# Nanobody mutations at the interface with a phage tail assembly protein

The target was a phage tail assembly protein: MIDPNKTFDLKAPFEHEGETYSQVRLRRPKGRELREMRNAAGRPNAAAGDIYFKAYATLSELPEAVFDEMDGVDVRQIEAWLDSLLGN

Starting nanobody (numbered sequentially along the chain): EVQLVESGGGLVQPGGSLRLSCAASRFTVGYYRMYWVRQAPGKGLEWVSEIRGSDGSTKYPDSVKGRFTISRDNAKNTLYLQMNSLRPEDTAVYYCAARAIILDSSGNYVRTFYRGQGTLVTVSS

The two are predicted to dock like this:
Amino acid sequence: MIDPNKTFDLKAPFEHEGETYSQVRLRRPKGRELREMRNAAGRPNAAAGDIYFKAYATLSELPEAVFDEMDGVDVRQIEAWLDSLLGN
Amino acid sequence: EVQLVESGGGLVQPGGSLRLSCAASRFTVGYYRMYWVRQAPGKGLEWVSEIRGSDGSTKYPDSVKGRFTISRDNAKNTLYLQMNSLRPEDTAVYYCAARAIILDSSGNYVRTFYRGQGTLVTVSS
Repeated sequence: MIDPNKTFDLKAPFEHEGETYSQVRLRRPKGRELREMRNAAGRPNAAAGDIYFKAYATLSELPEAVFDEMDGVDVRQIEAWLDSLLGN
Repeated sequence: EVQLVESGGGLVQPGGSLRLSCAASRFTVGYYRMYWVRQAPGKGLEWVSEIRGSDGSTKYPDSVKGRFTISRDNAKNTLYLQMNSLRPEDTAVYYCAARAIILDSSGNYVRTFYRGQGTLVTVSS
């Protein structure tokens, strides 16, 4: 059975609103998330960063602000994982 | 896995001082909100100091304010508690601790609490 989730152990744990995050989990995107990302990319003034960070929030069930405060080394590993699922 | 190891406890007379250390492995103290907590005989855990990972700010309850100082050395990955003007009521096992959001086996976010085995401080004549 395919595990729908990917766990990320953060290389740089951090504090957000009084809680220290040391792990996050993202589920594998479904067709709905892929459609939403493609529709957003097709709009005037599309911003790839905003599209990706919204996807992180949706797939993790955490606010975008968590990823805004996350160290770039950890954001990059999440991005690489998501890109691997998108065929990029 | 994560280890926190306290040391520096012992027997001291009232009015004396002690410095406790907490060495961490597989755990970077500078990233976490770190605590010292204590457990007196027959009592529950009592928070006695806190240092915030993000800016190094500290916080103390009134019972120890002005007498205890939490600090850290990020290069040595070590947390400290300087205890001055010790009183018999400070007798306890002292633990260093941290709190974190992790995932359980079902993939749910849960708050976990890391702590060491403790170091005994006895304040007695």

All structures and binding outcomes described here came from computation, and none was measured.

## CDR3 along the target strand

Candidate 1 combined I101T and R111Q in the binder's CDR3 loop. Ile101 had rested against target Glu19 and Tyr21 while pairing its backbone with Thr20 and Ser22, and Arg111 had formed a salt bridge with Glu19. The result was a large predicted loss relative to the starting design, with no reliable bound structure. Reduced nonpolar contact, the missing positive charge or both could have been responsible.

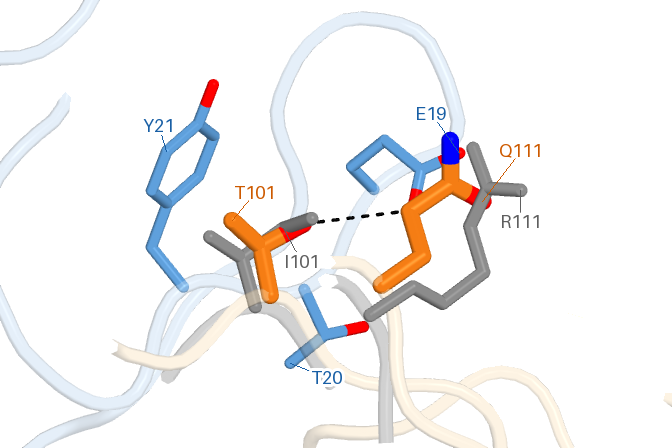
I101T and R111Q near target Glu19, Thr20 and Tyr21, with old side chains in gray, new ones in orange and target residues in blue. These views use one predicted model apiece and draw its polar contacts as dashes; the text goes by what most predictions agree on, which may be fewer bonds.

Candidate 2 paired L103H with R111T, replacing a leucine that lay against target Thr7, Gln23 and Arg25 and the arginine bridged to Glu19. It underperformed the start by a wide margin in silico, and its placement on the target was uncertain. Histidine may have fitted the leucine's site poorly, and threonine could not supply a salt bridge, but the effects were not separable.

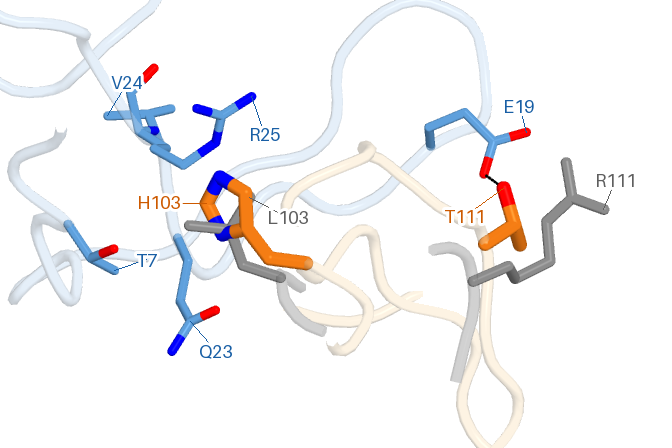
L103H and R111T with target Thr7, Glu19, Gln23, Val24 and Arg25.

Candidate 3 carried I102N, at a position where isoleucine had only grazed target Ser22 and Gln23. The modelled interaction became stronger, making this the best design so far, and Asn102 was carried forward. The asparagine settled against Gln23, although binder Arg99 lost its hydrogen bond to the backbone of target Gly18. An amide probably suited these polar neighbours better than a hydrocarbon side chain did.

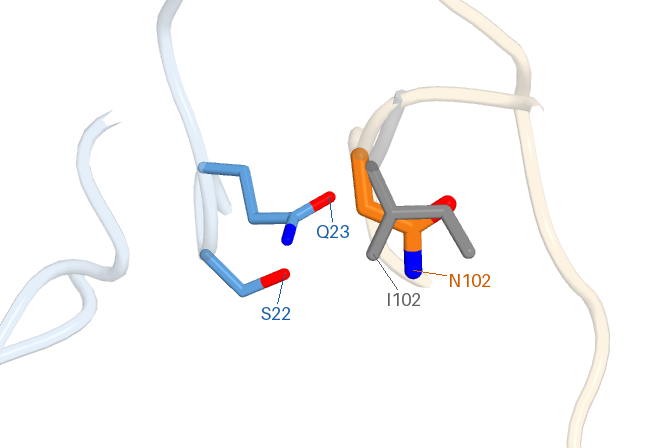
I102N beside target Ser22 and Gln23.

Candidate 4 introduced L103Y, changing the leucine that contacted target Thr7, Gln23 and Arg25. A large predicted loss against the best design so far followed. No dependable complex emerged, but the aromatic ring was plausibly too bulky for a position whose backbone lay close enough to hydrogen-bond to Gln23.

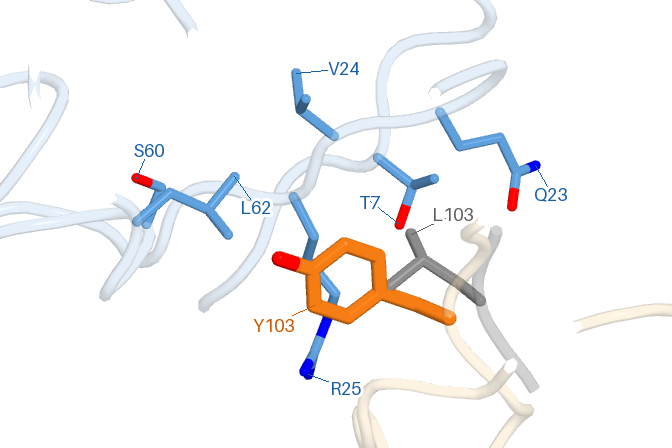
L103Y among target Thr7, Gln23, Val24, Arg25, Ser60 and Leu62.

## Contacts across the CDR loops

Candidate 5 combined Y32T in CDR1 with N102Y. Tyr32 had covered target Pro13, Thr20 and Ser22, and Asn102 had leaned on Gln23. The modelled interaction became much weaker, leaving the new contacts undefined. Threonine may have been too small to span the tyrosine's patch, or the ring added at position 102 may have crowded the target strand.

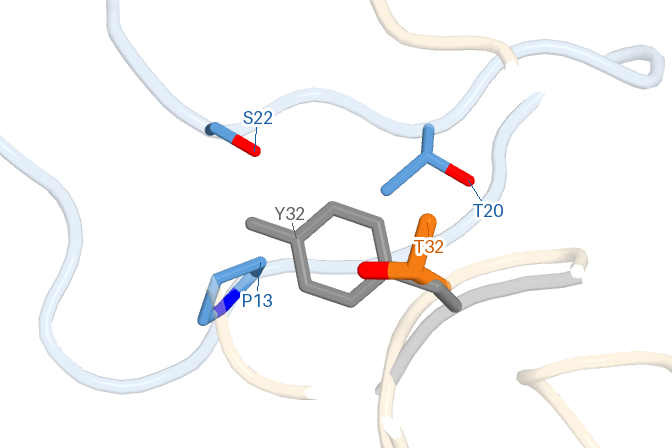
Y32T near target Pro13, Thr20 and Ser22.

Candidate 6 contained R52K in CDR2 and Y109M in CDR3. Arg52 had made a salt bridge with target Glu15. Tyr109 had lain against target Val24, Arg25 and Leu62 and hydrogen-bonded to the backbone of Arg25 and Ser60. In silico, the pair fell far below the best design so far and yielded no clear binding arrangement. Lysine preserved the charge, whereas methionine lacked both ring and hydroxyl, so Y109M was the more suspect mutation, though it was not isolated.

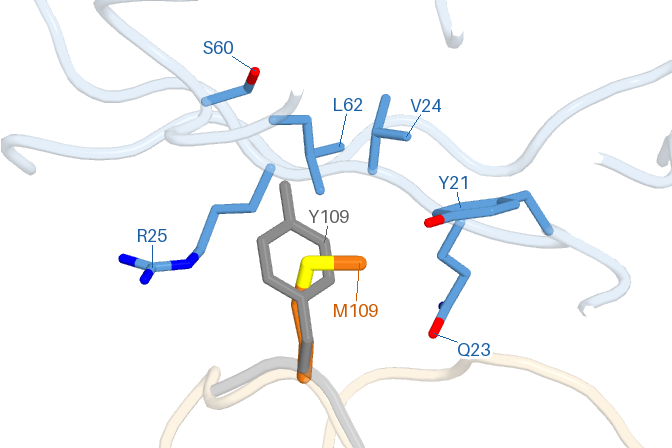
Y109M with nearby target residues, including Val24, Arg25, Ser60 and Leu62.

In candidate 7, R99L replaced an arginine bridged to target Glu19, and L103D replaced the leucine over Thr7, Gln23 and Arg25. The predicted loss was large, and the binder could not be positioned reliably. Removing a salt bridge and putting a carboxylate into a packing site were both plausible costs. Any attraction between the aspartate and target Arg25 was apparently insufficient to offset them.

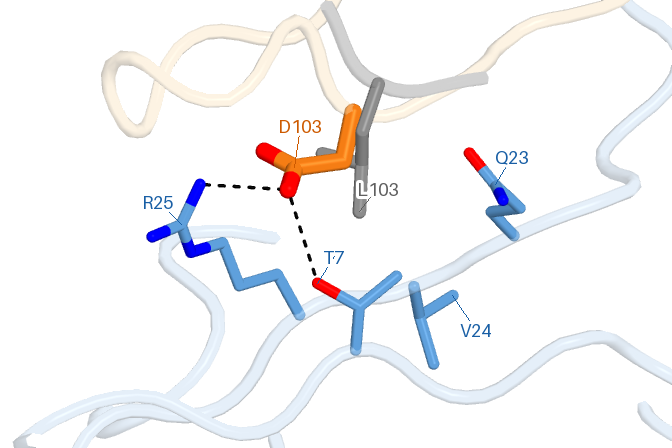
L103D beside target Thr7, Gln23, Val24 and Arg25.

## CDR3 side chains facing target Glu19 to Arg25

Candidate 8 carried I101V and Y109F. Ile101 had contacted target Glu19 and Tyr21, while the Tyr109 hydroxyl had reached the backbone of Arg25 and Ser60. This candidate greatly underperformed the best design so far in silico and gave no trustworthy structure. Little had been removed, only a methyl group and a hydroxyl, but phenylalanine could not make the tyrosine's side-chain hydrogen bonds, which offered one explanation.

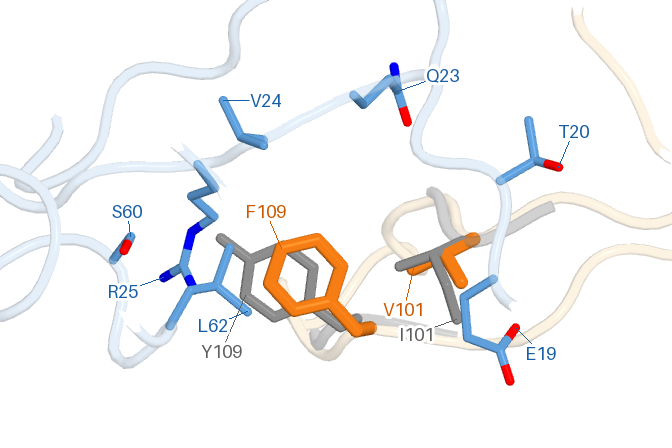
I101V and Y109F with target residues including Glu19, Thr20, Arg25 and Ser60.

Candidate 9 carried I101V and L103V, shortening both the isoleucine against target Glu19 and Tyr21 and the leucine against Thr7, Gln23 and Arg25. It produced a predicted gain and became the best design so far, with both valines carried forward alongside Asn102. The earlier contacts at both positions persisted. Val101 extended its backbone pairing to target Gln23, Val103 also touched Val24, and binder Asn102 gained a hydrogen bond to Ser22. Smaller side chains may have let the loop sit closer to the strand, although neither mutation could be credited alone. The tolerance of Val101 here also pointed to Y109F as the likelier problem in candidate 8.

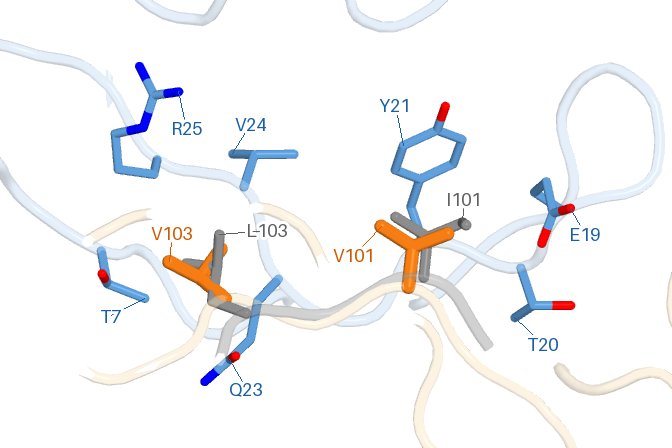
I101V and L103V along target Thr7, Glu19 to Tyr21 and Gln23 to Arg25.

Candidate 10 combined Y109V with R111K. The tyrosine had occupied the patch formed by target Val24, Arg25 and Leu62, and the arginine had lain against Glu19 in a salt bridge. The modelled interaction weakened sharply, with no well-defined complex. Valine probably could not fill the tyrosine's place, and lysine may have presented its charge less suitably.

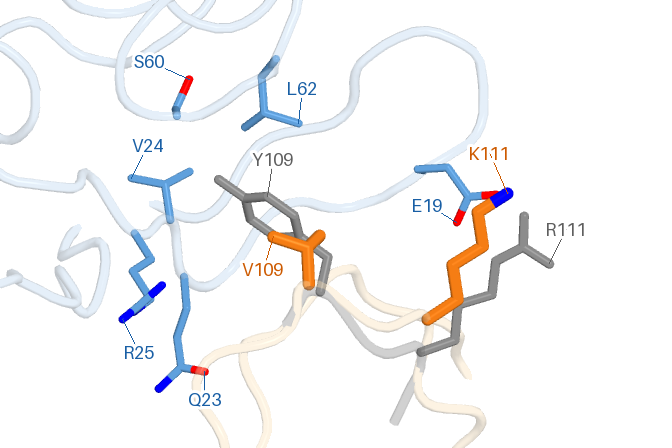
Y109V and R111K with target residues including Glu19, Val24, Arg25 and Leu62.

Candidate 11 changed the same tyrosine alone, through Y109N. This gave a large predicted loss, and the bound geometry remained unresolved. Asparagine can form hydrogen bonds, so polarity alone seemed inadequate. The site probably required the ring's packing surface, its reach toward the target backbone, or both.

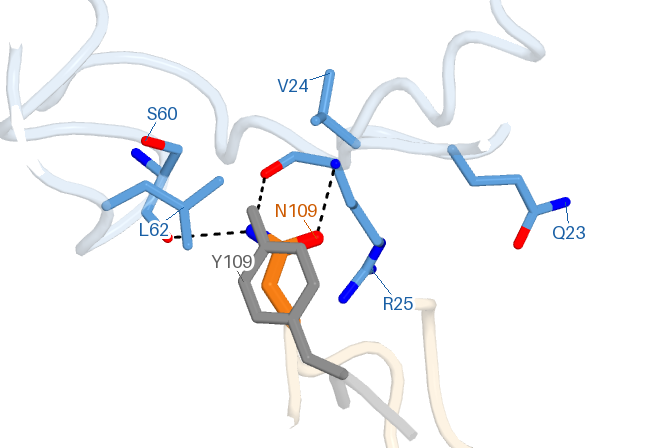
Y109N near target Gln23, Val24, Arg25, Ser60 and Leu62.

Candidate 12 introduced V101E and V103Q. Val101 had touched target Glu19 and Tyr21, and Val103 had touched Thr7 and Gln23 to Arg25. Predicted binding was far weaker than for the best design so far, and no new contacts could be assigned. Glutamate may have been repelled by target Glu19, and both replacements exchanged a compact, strand-favoring residue for a longer, polar one.

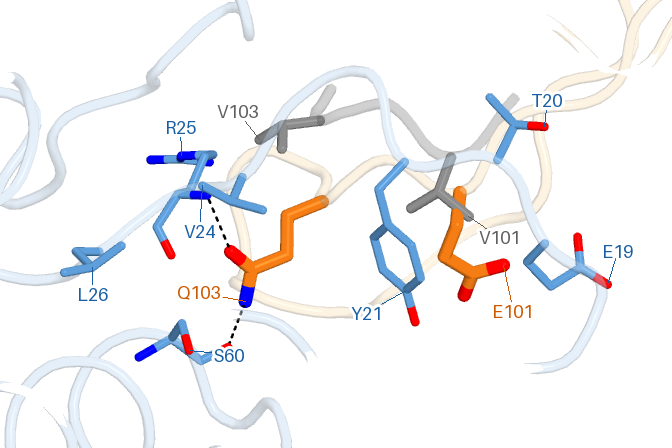
V101E and V103Q with target residues including Glu19, Tyr21, Val24 and Arg25.

## Around target Glu15 and the neighbouring strand

Candidate 13 paired R52Y with V103T, replacing an arginine bridged to target Glu15 and the valine beside Thr7 and Gln23 to Arg25. It underperformed the best design so far in silico. Tyr52 made only marginal contact with Glu15. Thr103 hydrogen-bonded to Thr7 and Gln23 and stayed against Arg25, but no longer contacted Val24. The new hydrogen bonds apparently did not compensate for the lost packing, the lost salt bridge or their combination.

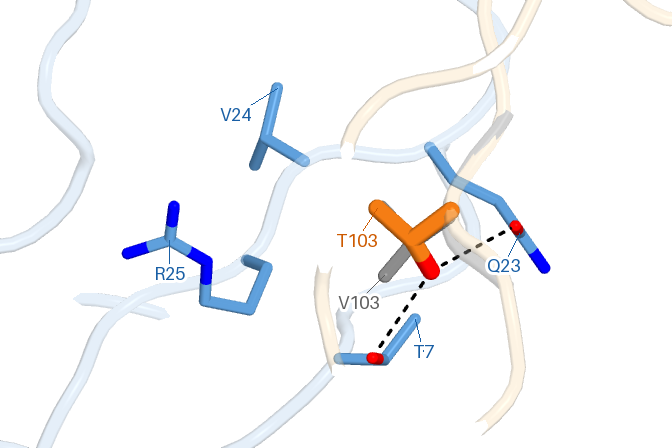
V103T beside target Thr7, Gln23, Val24 and Arg25.

Candidate 14 combined S54D in CDR2 with V101I. Ser54 had only brushed target Glu15, and Val101 had rested on Glu19 and Tyr21. The modelled interaction grew stronger, and both mutations were kept in the new best design so far. Ile101 retained the extended backbone pairing and added packing against Thr20. Asp54 had no consistent target contact, and binder Arg52 lost its salt bridge with Glu15. The added packing may have helped, but the contacts did not explain any benefit from Asp54.

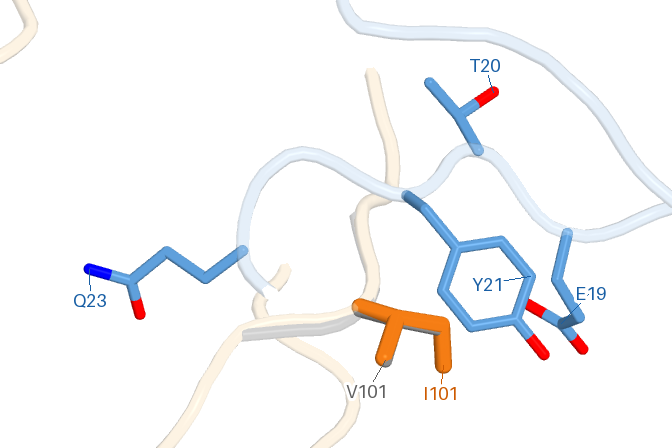
V101I next to target Glu19, Thr20, Tyr21 and Gln23.

Candidate 15 carried Y31I and R52K. Tyr31 in CDR1 had lain over target Ala12 and Pro13, while Arg52 by then scarcely reached Glu15. The outcome was a large predicted loss. Ile31 kept contact with Pro13 but not Ala12, and Lys52 remained at the fringe of Glu15. Aromatic rings pack well against proline, so losing Tyr31 was the likelier cause, although a cost from R52K could not be excluded.

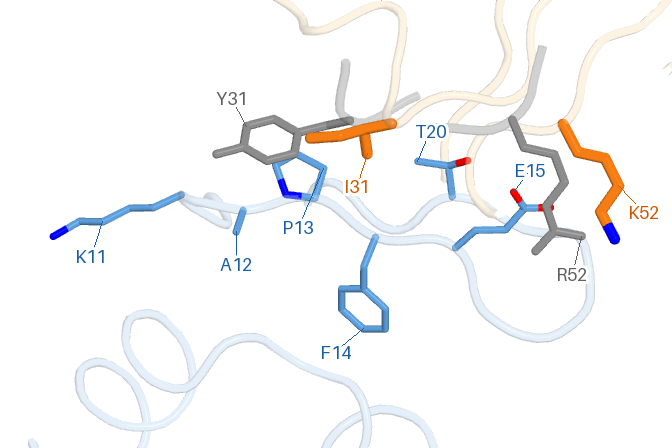
Y31I and R52K with target Lys11 to Glu15 and Thr20.

Candidate 16 introduced N102G where asparagine had hydrogen-bonded to target Ser22 and lain against Gln23. The modelled interaction was weaker than that of the best design so far. Glycine hardly touched either residue, although binder Ala100 gained contact with target Thr20. The missing amide contacts, perhaps together with a more flexible backbone, probably accounted for the loss.

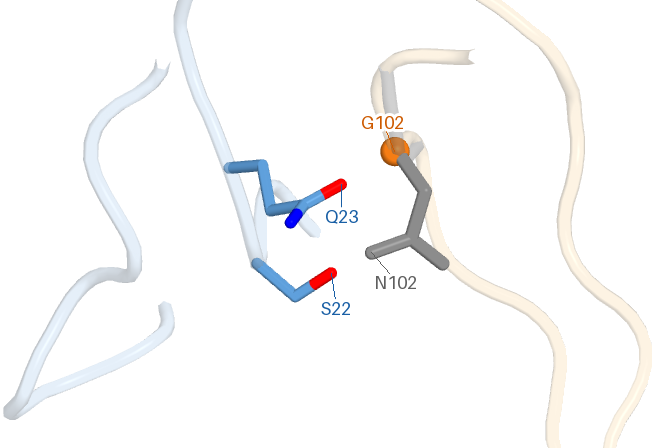
N102G beside target Ser22 and Gln23.

## The interface as a whole

Candidate 14 was the best design overall. It differed from the start by S54D, I102N and L103V and far outperformed it in silico, with an interface predicted at moderate confidence.

Its sequence was: EVQLVESGGGLVQPGGSLRLSCAASRFTVGYYRMYWVRQAPGKGLEWVSEIRGDDGSTKYPDSVKGRFTISRDNAKNTLYLQMNSLRPEDTAVYYCAARAINVDSSGNYVRTFYRGQGTLVTVSS

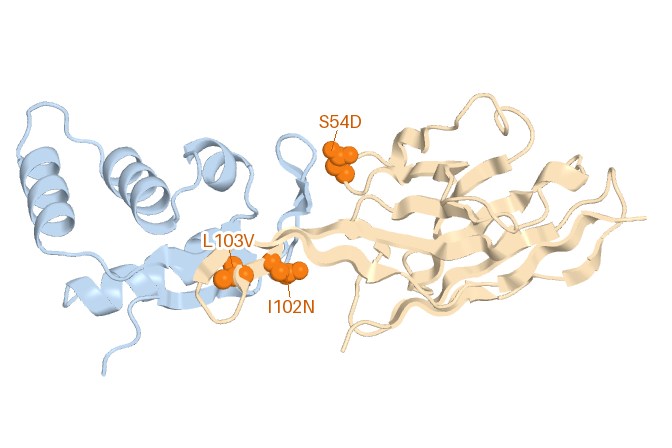
The whole final complex, with the target in pale blue, the binder in pale orange and side chains that differ from the start as orange spheres.

The predictions favored a binder whose CDR3 backbone paired with the target strand at Thr20, Ser22 and Gln23. That arrangement went with compact, branched nonpolar side chains, isoleucine or valine at binder position 101 and valine at 103, on either side of a polar asparagine at 102. Tyrosine was preferred at 109, where it both packed against the target and hydrogen-bonded to its backbone. The best design also kept Tyr31 and Tyr32 around target Pro13, Arg33 opposite target Glu15, and Arg99 and Arg111 opposite target Glu19. None of these CDR1 or arginine positions was tested alone, and the salt bridge from binder Arg52 appeared dispensable.

Single mutations argued against a bulky ring at binder position 103, a short polar residue at 109 and glycine at 102. Less directly, the paired mutations disfavored polar or charged residues at 101 and 103, removal of the Tyr109 hydroxyl, loss of the CDR1 rings and replacement of the arginines facing target Glu19.